A nanobody against an ArsR family transcriptional regulator

The surface that the nanobody covers on this bacterial ArsR family transcriptional regulator is made mostly of helices, with some adjoining loops. Arginines and acidic residues lie there alongside leucines and other nonpolar side chains.

The target sequence is: MRPLTDEQLINPILNCNSKIDILRVLVRAEEPLTGRRIALLGGISGRSCQLSLQALTEAGILIRKVVGRAHTYTLNRDHRLVREVVIPLFQTEDALVS

The starting nanobody sequence is: QVKLQESGGGLVQPGESLTLSCAVSVRDGSIEIMGWYRQAPGKQREMVASINSQGTTEYLDSVKGRFTVSRDNTKNTVKLQMNSLKPEDTAIYYCNAVILQGFRLYDYWGQGTQVTVSS

A model of the two together, with the target as the first chain:
């Protein structure tokens, strides 16, 4: 049996409530959202939201687009973790609470 | 179907107050954000005030301290109390609701109500 890798691929993207709440909001979103709107939808403080958005973008999980002076965010649906872990995780959560 | 019914606009003099009200009718879904946007002629629509289901608010910087947004989750009503009105507040004000339906978030908009502050 091969040992598991020490990287724990999901920890960097799910290791705090702000990241979890951001991802839940963005799985549900039909269009790109600003950081302020993500924070309001997720019930996240502005500072925690901005730090987590930066971390998730640097990890390649989100795509940040600059429109004028505003940043908008979407899920990077080409990333394997997004397609195979993040989206199904929150879709399953939604199905369980329905 | 979702319906937004706005009321409370009008013509006032500088320094006066108005209260805008919007009732949101939704059969299925939960209303996550209610709020107000405005658009003056020749300008882009801008967020004025928003409030989530837990009562957390966001305001346009130029209206902080003068405007207050509130919501009644029992009646699905959002109100905007506008005090110390200025000519710069003249615009069409739009009610906005962000509603979770079928596990997706959707934006809905009212028809708009005119607020005019005479110079």
């Amino acid at each position: 049996m091969r040992p598991l890798t020490d990287e724990q691929l999901i920890n960097p993207i799910l290791n705090c409530n702000s990241k979890i709440d951001i991802l839940r909001v963005l799985v549900r979103a039909e269009e790109p959202l600003t950081g302020r709107r993500i924070a309001l939808l997720g019930g996240i403080s502005g500072r925690s939201c901005q730090l987590s958005l930066q971390a998730l973008t640097e990890a390649g999980i989100l795509i940040r687009k600059v429109v004028g002076r505003a940043h908008t965010y979407t899920l990077n649906r080409d990333h394997r973790l997004v397609r195979e872990v993040v989206i199904p995780l929150f879709q399953t959560e939604d199905a369980l609470v329905s | 179907q979702v319906k937004l019914q706005e009321s409370g606009g009008g013509l006032v003099q500088p320094g006066e107050s108005l209260t805008l009200s919007c009732a949101v009718s939704v059969r299925d879904g939960s209303i996550e954000i209610m709020g107000w946007y405005r658009q003056a002629p020749g300008k882009q629509r801008e967020m004025v005030a928003s409030i989530n289901s837990q009562g957390t608010t966001e305001y346009l910087d130029s209206v902080k301290g003068r405007f207050t947004v509130s919501r009644d989750n029992t009646k699905n009503t959002v109100k905007l109390q506008m005090n110390s009105l200025k000519p710069e507040d003249t615009a069409i004000y739009y009610c906005n609701a962000v509603i979770l339906q079928g596990f997706r978030l959707y934006d809905y908009w009212g028809q708009g109500t005119q607020v005019t502050v005479s110079s």

Residues are numbered sequentially along each chain, without an antibody numbering scheme. All structures and binding effects described here are inferred by computation, not observed. Each trial changes the current lead, initially the starting nanobody, and is compared with it.

The first trial combines I33V and L105A. The binder's Ile33, in CDR1, rests against target Leu40 and Leu41, while its Leu105, in CDR3, contacts Leu41 and Arg28 and forms a backbone-to-backbone hydrogen bond with Arg28. If tested, the pair should come out far behind the current lead. No reliable bound arrangement emerges. Shortening both side chains probably leaves Leu41 poorly covered, although their effects cannot be separated.

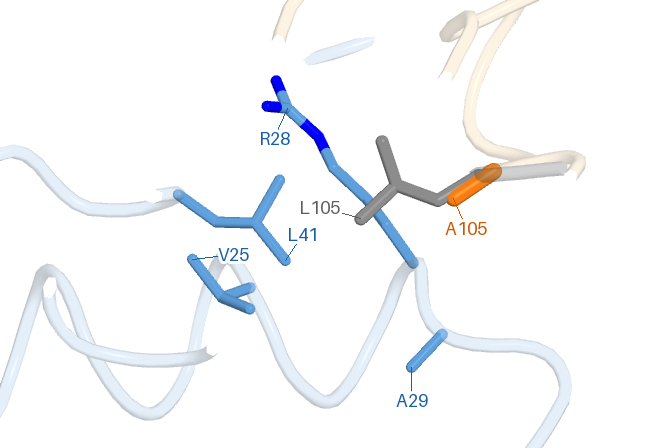
L105A, laid onto the earlier design's pose near target Arg28 and Leu41, with the old side chain gray, the new one orange and target residues blue. Throughout, dashed lines are the polar contacts of just the one model drawn; the discussion ignores those that don't recur across predictions.

L100V shortens a CDR3 leucine that lies against target Arg28. The variant is predicted to lose much of its affinity. Its placement on the target becomes uncertain, perhaps because valine cannot reach far enough along the arginine side chain.

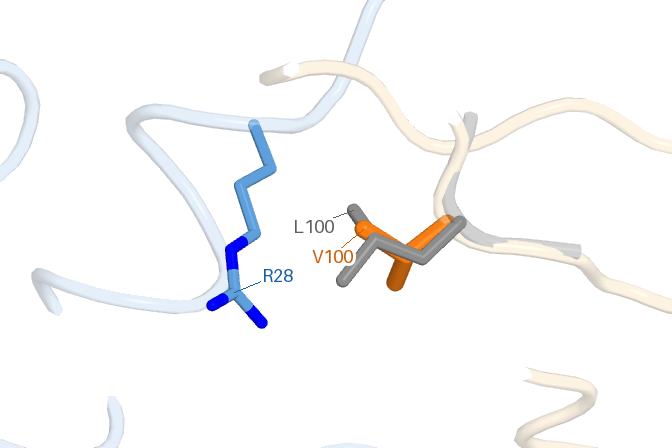
L100V beside target Arg28.

R104P replaces a CDR3 arginine that forms a salt bridge with target Glu30, hydrogen-bonds to the backbone of Val27 and Ala29, and sits near the like charge of Arg77. Should it be adopted, the target is expected to be held more weakly. Proline still touches Glu30 but makes none of the polar bonds. The binder's Phe103 gains contacts with target Val27, Arg28 and Gln91, and its Tyr106 leaves Glu30, suggesting that the rigid ring also reshapes the loop.

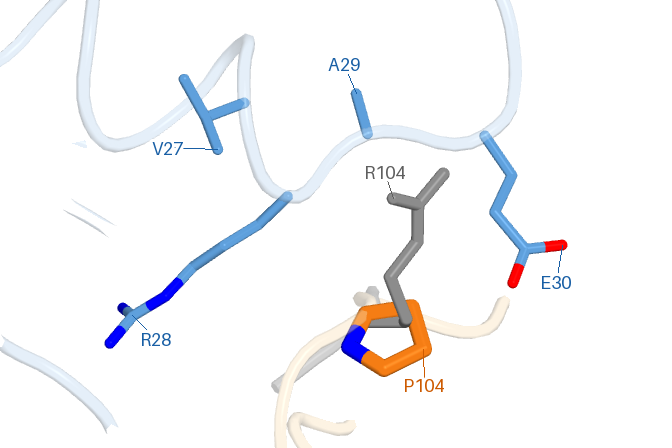
R104P with target Val27, Arg28, Ala29 and Glu30.

L100I exchanges the leucine on target Arg28 for its isomer. The change is predicted to hurt binding severely, and no dependable complex is obtained. Since size is unchanged, shape is the likely cause: isoleucine, like valine, branches next to the backbone, which this position may not accommodate.

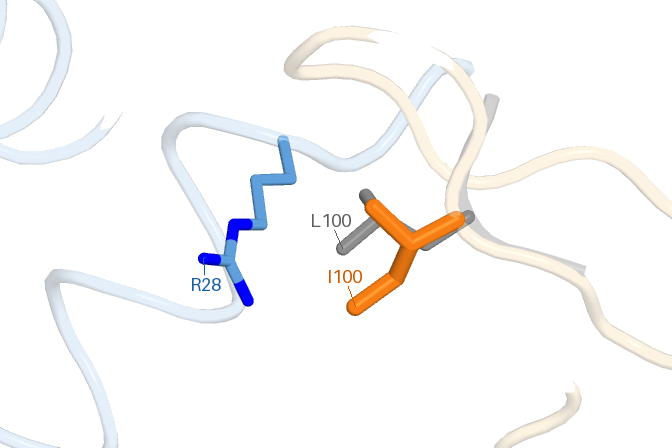
L100I beside target Arg28.

F103Q and R104Q alter neighbors in CDR3, where Phe103 lies on target Asp94 and Ser98 and Arg104 pairs with Glu30. The modeling suggests that together they greatly loosen binding. The variant has no well-defined position on the target. Losing an aromatic surface and a charge at once may be too much, but neither can be blamed individually.

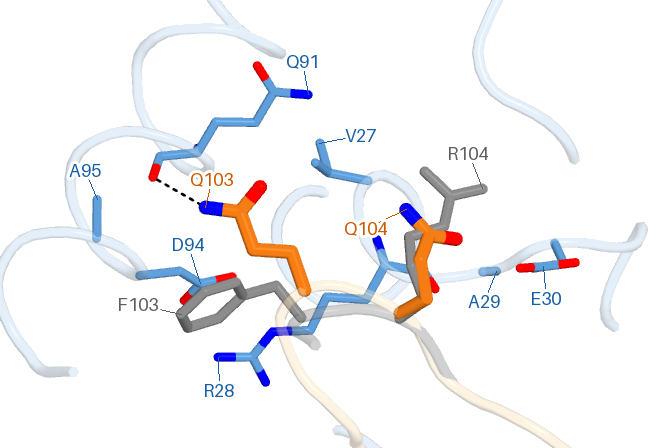
F103Q and R104Q near target Glu30, Gln91, Asp94 and Ala95.

The next trial joins E58D with L100F. The binder's Glu58, in CDR2, forms a salt bridge with target Arg36 and touches Leu40, and its Leu100 contacts Arg28. If tested, this combination should come out ahead, and it becomes the current lead. Aspartate keeps the salt bridge while withdrawing from Leu40, and phenylalanine stays on Arg28. A flat ring can pair well with an arginine, but either change could account for the gain.

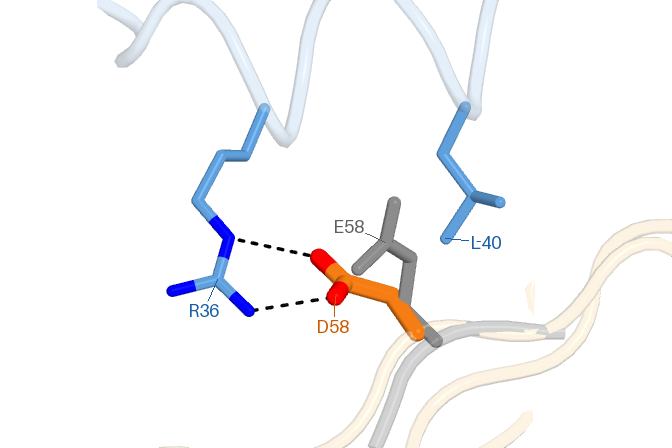
E58D with target Arg36 and Leu40.

F100W enlarges the ring that now lies on target Arg28. This variant is expected to lose a great deal of affinity, and it cannot be placed with confidence. Position 100 appears to have room for leucine or phenylalanine, but not for tryptophan's double ring.

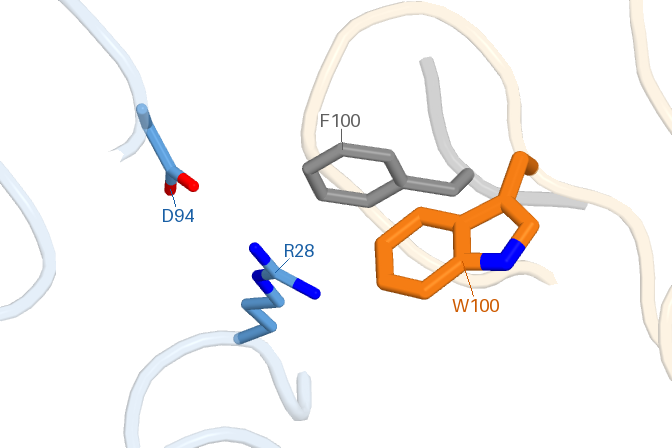
F100W near target Arg28 and Asp94.

T56G and F103E are introduced together. Thr56, in CDR2, touches target Leu40, and Phe103 covers target Asp94, Ala95 and Ser98. Should both be adopted, the predicted hold on the target is weaker. Gly56 only grazes Leu40, and Glu103 leaves its patch for a marginal contact with Arg28. Repulsion from Asp94 is plausible, though lost packing at either position could also be responsible.

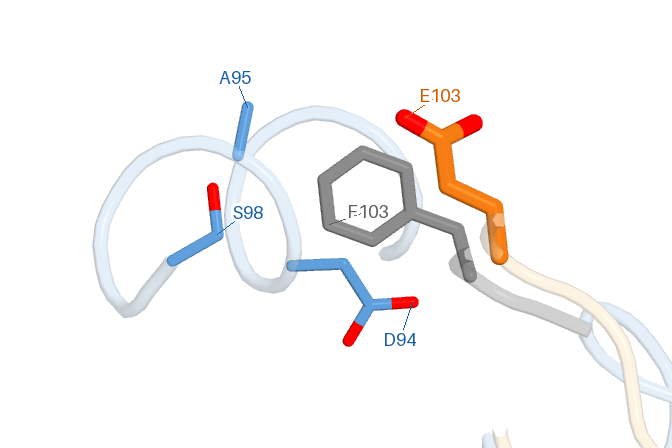
F103E with target Asp94, Ala95 and Ser98.

Y106H replaces a CDR3 tyrosine that leans on target Glu30. The change is predicted to help binding and is carried into the current lead. Histidine makes no persistent contact with the target, so the contacts do not explain the gain, although the tyrosine's packing is evidently dispensable.

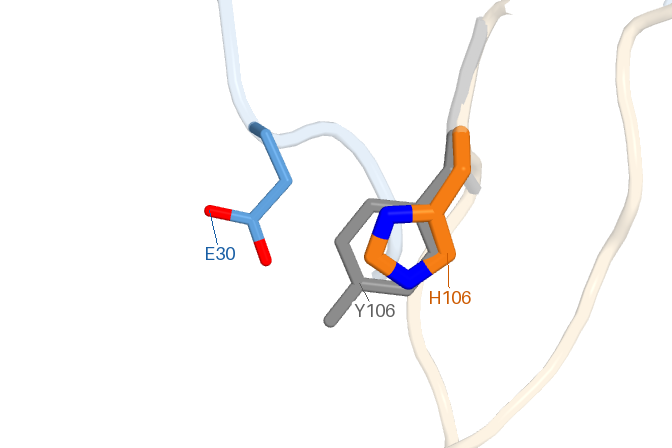
Y106H near target Glu30.

R104S removes the arginine that, in this lead, lies against target Glu30 and forms a salt bridge with it. The modeled complex suggests essentially no change in binding, and the lead keeps arginine. Serine touches Glu30 and hydrogen-bonds to it. A neutral donor thus seems able to replace the charge, which proline could not do.

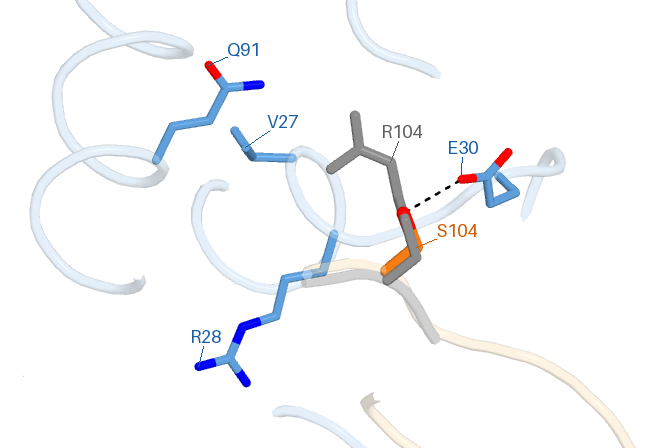
R104S with target Val27, Arg28, Glu30 and Gln91.

N52R lengthens a CDR2 asparagine that sits against target Leu40 and hydrogen-bonds to its backbone. If tested, it should fall far behind the current lead. Arginine retains both interactions and also reaches target Gly43, so no lost contact accounts for the result. A long, charged side chain may be costly to confine here.

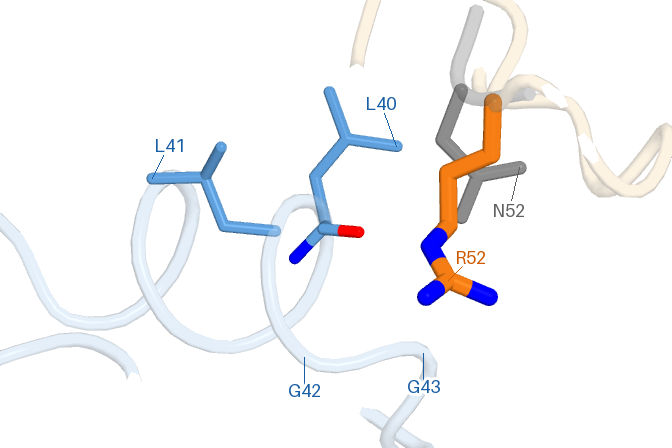
N52R beside target Leu40, Leu41, Gly42 and Gly43.

L105P alters the binder leucine that contacts target Arg28 and Leu41 and bonds to the Arg28 backbone. The variant is predicted to lose affinity heavily. No convincing bound arrangement remains. Proline lacks an amide hydrogen and restricts the chain, so it probably disrupts the backbone pairing while also covering less of Leu41.

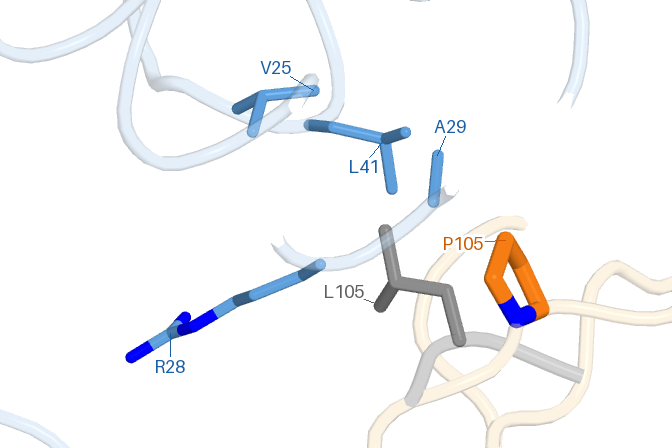
L105P with target Val25, Arg28, Ala29 and Leu41.

I33T puts a smaller, polar residue in place of the isoleucine on target Leu40 and Leu41. Should it be adopted, the target is expected to be held far more weakly. Threonine still touches both leucines, but the binder's Leu105 loses Leu41 as its Val98 gains that contact. This nonpolar cluster appears to need isoleucine's full bulk, consistent with the earlier pair containing I33V.

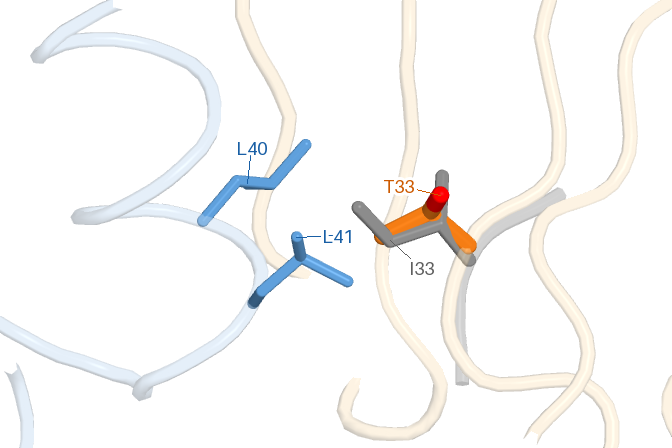
I33T against target Leu40 and Leu41.

L105W places a large aromatic residue where leucine meets target Arg28 and Leu41. The change is computed to be roughly neutral for binding and is not retained. Tryptophan preserves those contacts and the backbone pairing, touches target Ala29 and hydrogen-bonds to the backbone of Val25. The binder's Arg104 gains contact with Arg28, while its Phe103 loses Ala95. The site seems to accept extra bulk without rewarding it.

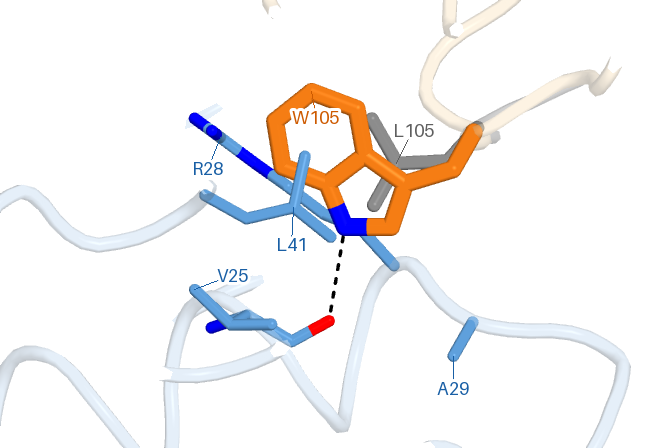
L105W with target Val25, Arg28, Ala29 and Leu41.

T56F swaps the threonine touching target Leu40 for phenylalanine. The modeled complex suggests that binding stays about the same, and the lead keeps threonine. The ring lies against target Gly43 instead, apparently trading one modest contact for another.

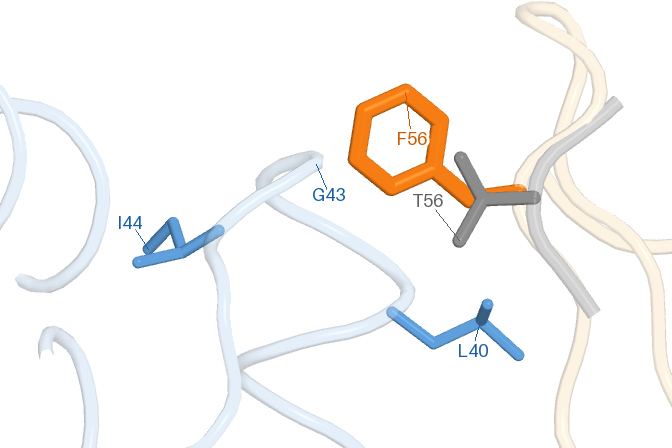
T56F near target Leu40, Gly43 and Ile44.

N52I is paired with F103N, replacing the asparagine bonded to the target's Leu40 backbone and the phenylalanine over its Asp94, Ala95 and Ser98. If tested, the pair should finish far behind the current lead. Ile52 touches Leu40 without the hydrogen bond, and Asn103 merely brushes Arg28. The binder's Thr56 and Leu105 lose Leu40 and Leu41 respectively, although its Arg104 gains a hydrogen bond to the Ala29 backbone. Both changes remove interactions, so either may contribute.

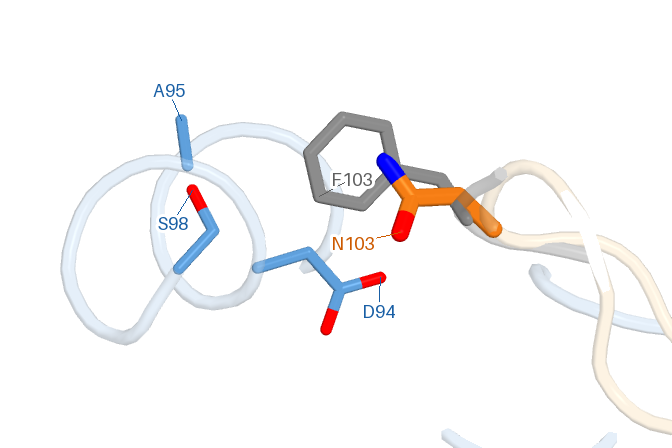
F103N with target Asp94, Ala95 and Ser98.

N52E substitutes an acid for the same asparagine at the backbone of target Leu40. The variant is predicted to suffer a large loss of affinity. Glutamate stays against Leu40 but loses the hydrogen bond, presumably because its carboxylate cannot donate one. Since arginine kept the bond and also fared badly, the site seems to require a compact, neutral donor.

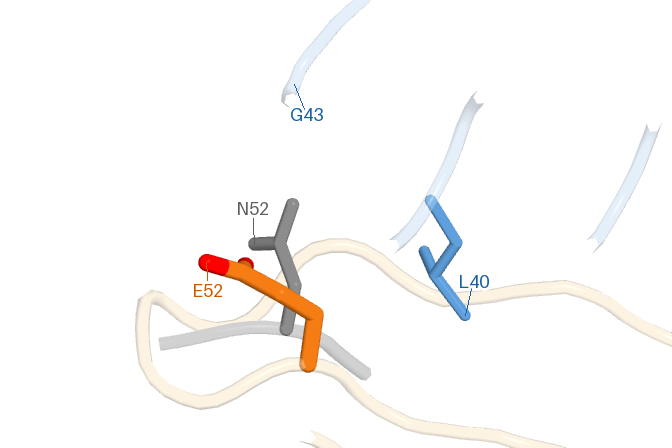
N52E near target Leu40 and Gly43.

S50G removes a CDR2 side chain that makes only glancing contact with target Leu40. Should it be adopted, the target is predicted to be held more tightly, and the variant becomes the current lead. Glycine is just as peripheral, but its surroundings shift. The backbone of the binder's framework Met47 takes over from that of Tyr59 in hydrogen-bonding to target Arg36, Met47 and Asp58 both pack against that arginine, and Thr56 leaves Leu40. The extra room or flexibility may let the binder settle better around Arg36.

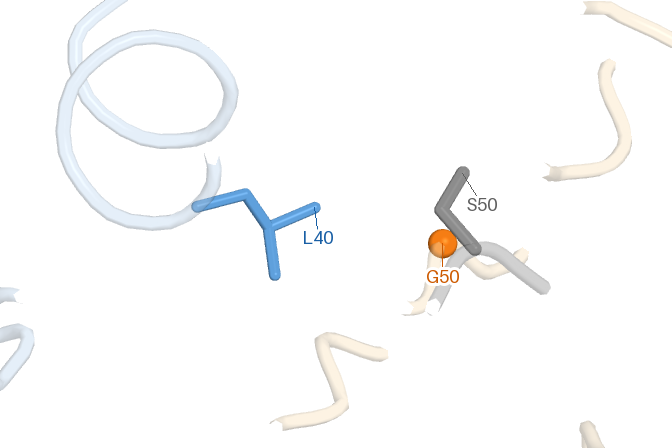
S50G beside target Leu40.

D58I replaces the aspartate that now touches target Arg36 and Leu40 and forms a salt bridge with Arg36. The change is predicted to hurt binding. Isoleucine touches both residues but cannot pair with the charge. The binder's Met47 loses its contacts with Arg36, while its Tyr59 and Thr56 recover their earlier ones. Nonpolar packing alone appears to be an inadequate substitute for the acid.

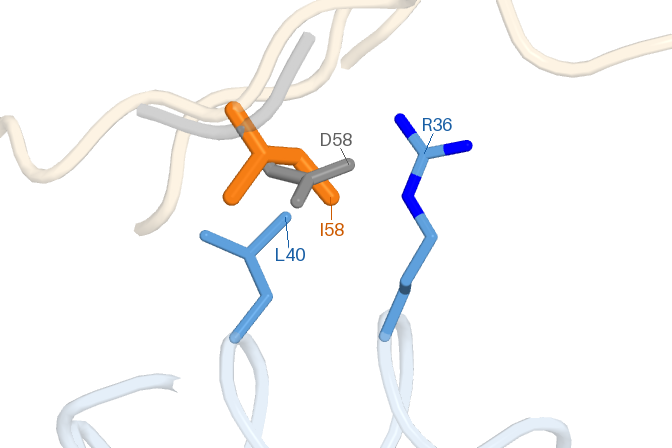
D58I with target Arg36 and Leu40.

The best design overall carries S50G, E58D, L100F and Y106H. It is predicted to bind far better than the starting nanobody, and its interface is modeled with confidence.

Its sequence is: QVKLQESGGGLVQPGESLTLSCAVSVRDGSIEIMGWYRQAPGKQREMVAGINSQGTTDYLDSVKGRFTVSRDNTKNTVKLQMNSLKPEDTAIYYCNAVIFQGFRLHDYWGQGTQVTVSS

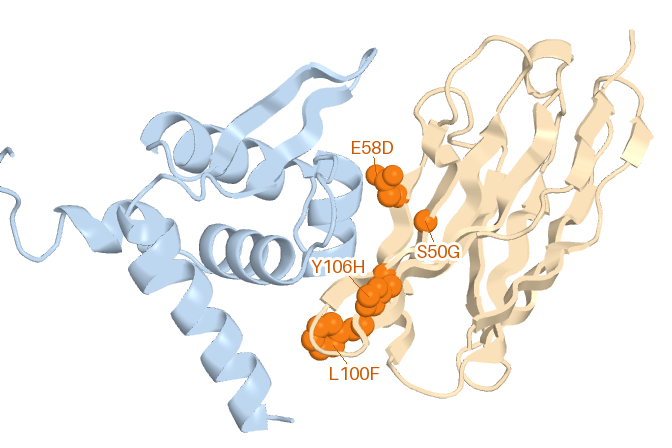
The final complex, with the target pale blue, the binder pale orange and the side chains that differ from the start shown as orange spheres.

The predictions favor a binder that covers target Leu40 and Leu41 with substantial nonpolar side chains: isoleucine at position 33, and leucine or tryptophan at 105, where the backbone pairs with target Arg28. They also favor asparagine at 52 for the Leu40 backbone, and phenylalanine at 100 against Arg28, with leucine tolerated. Phenylalanine at 103, over target Asp94, Ala95 and Ser98, appears worth keeping, although it is only ever replaced alongside another change.

Among the charged contacts, target Arg36 is best served by an acid at binder position 58, with glycine at 50, while target Glu30 accepts either arginine or serine at 104. Histidine is preferred to tyrosine at 106, and position 56 takes threonine or phenylalanine equally well. The binder's Tyr37 and Asp107 engage target Arg37 through a hydrogen bond and a salt bridge, but their importance is untested. The predictions argue against proline at 104 or 105, valine, isoleucine or tryptophan at 100, long charged residues at 52, a smaller polar residue at 33, and loss of the acid at 58.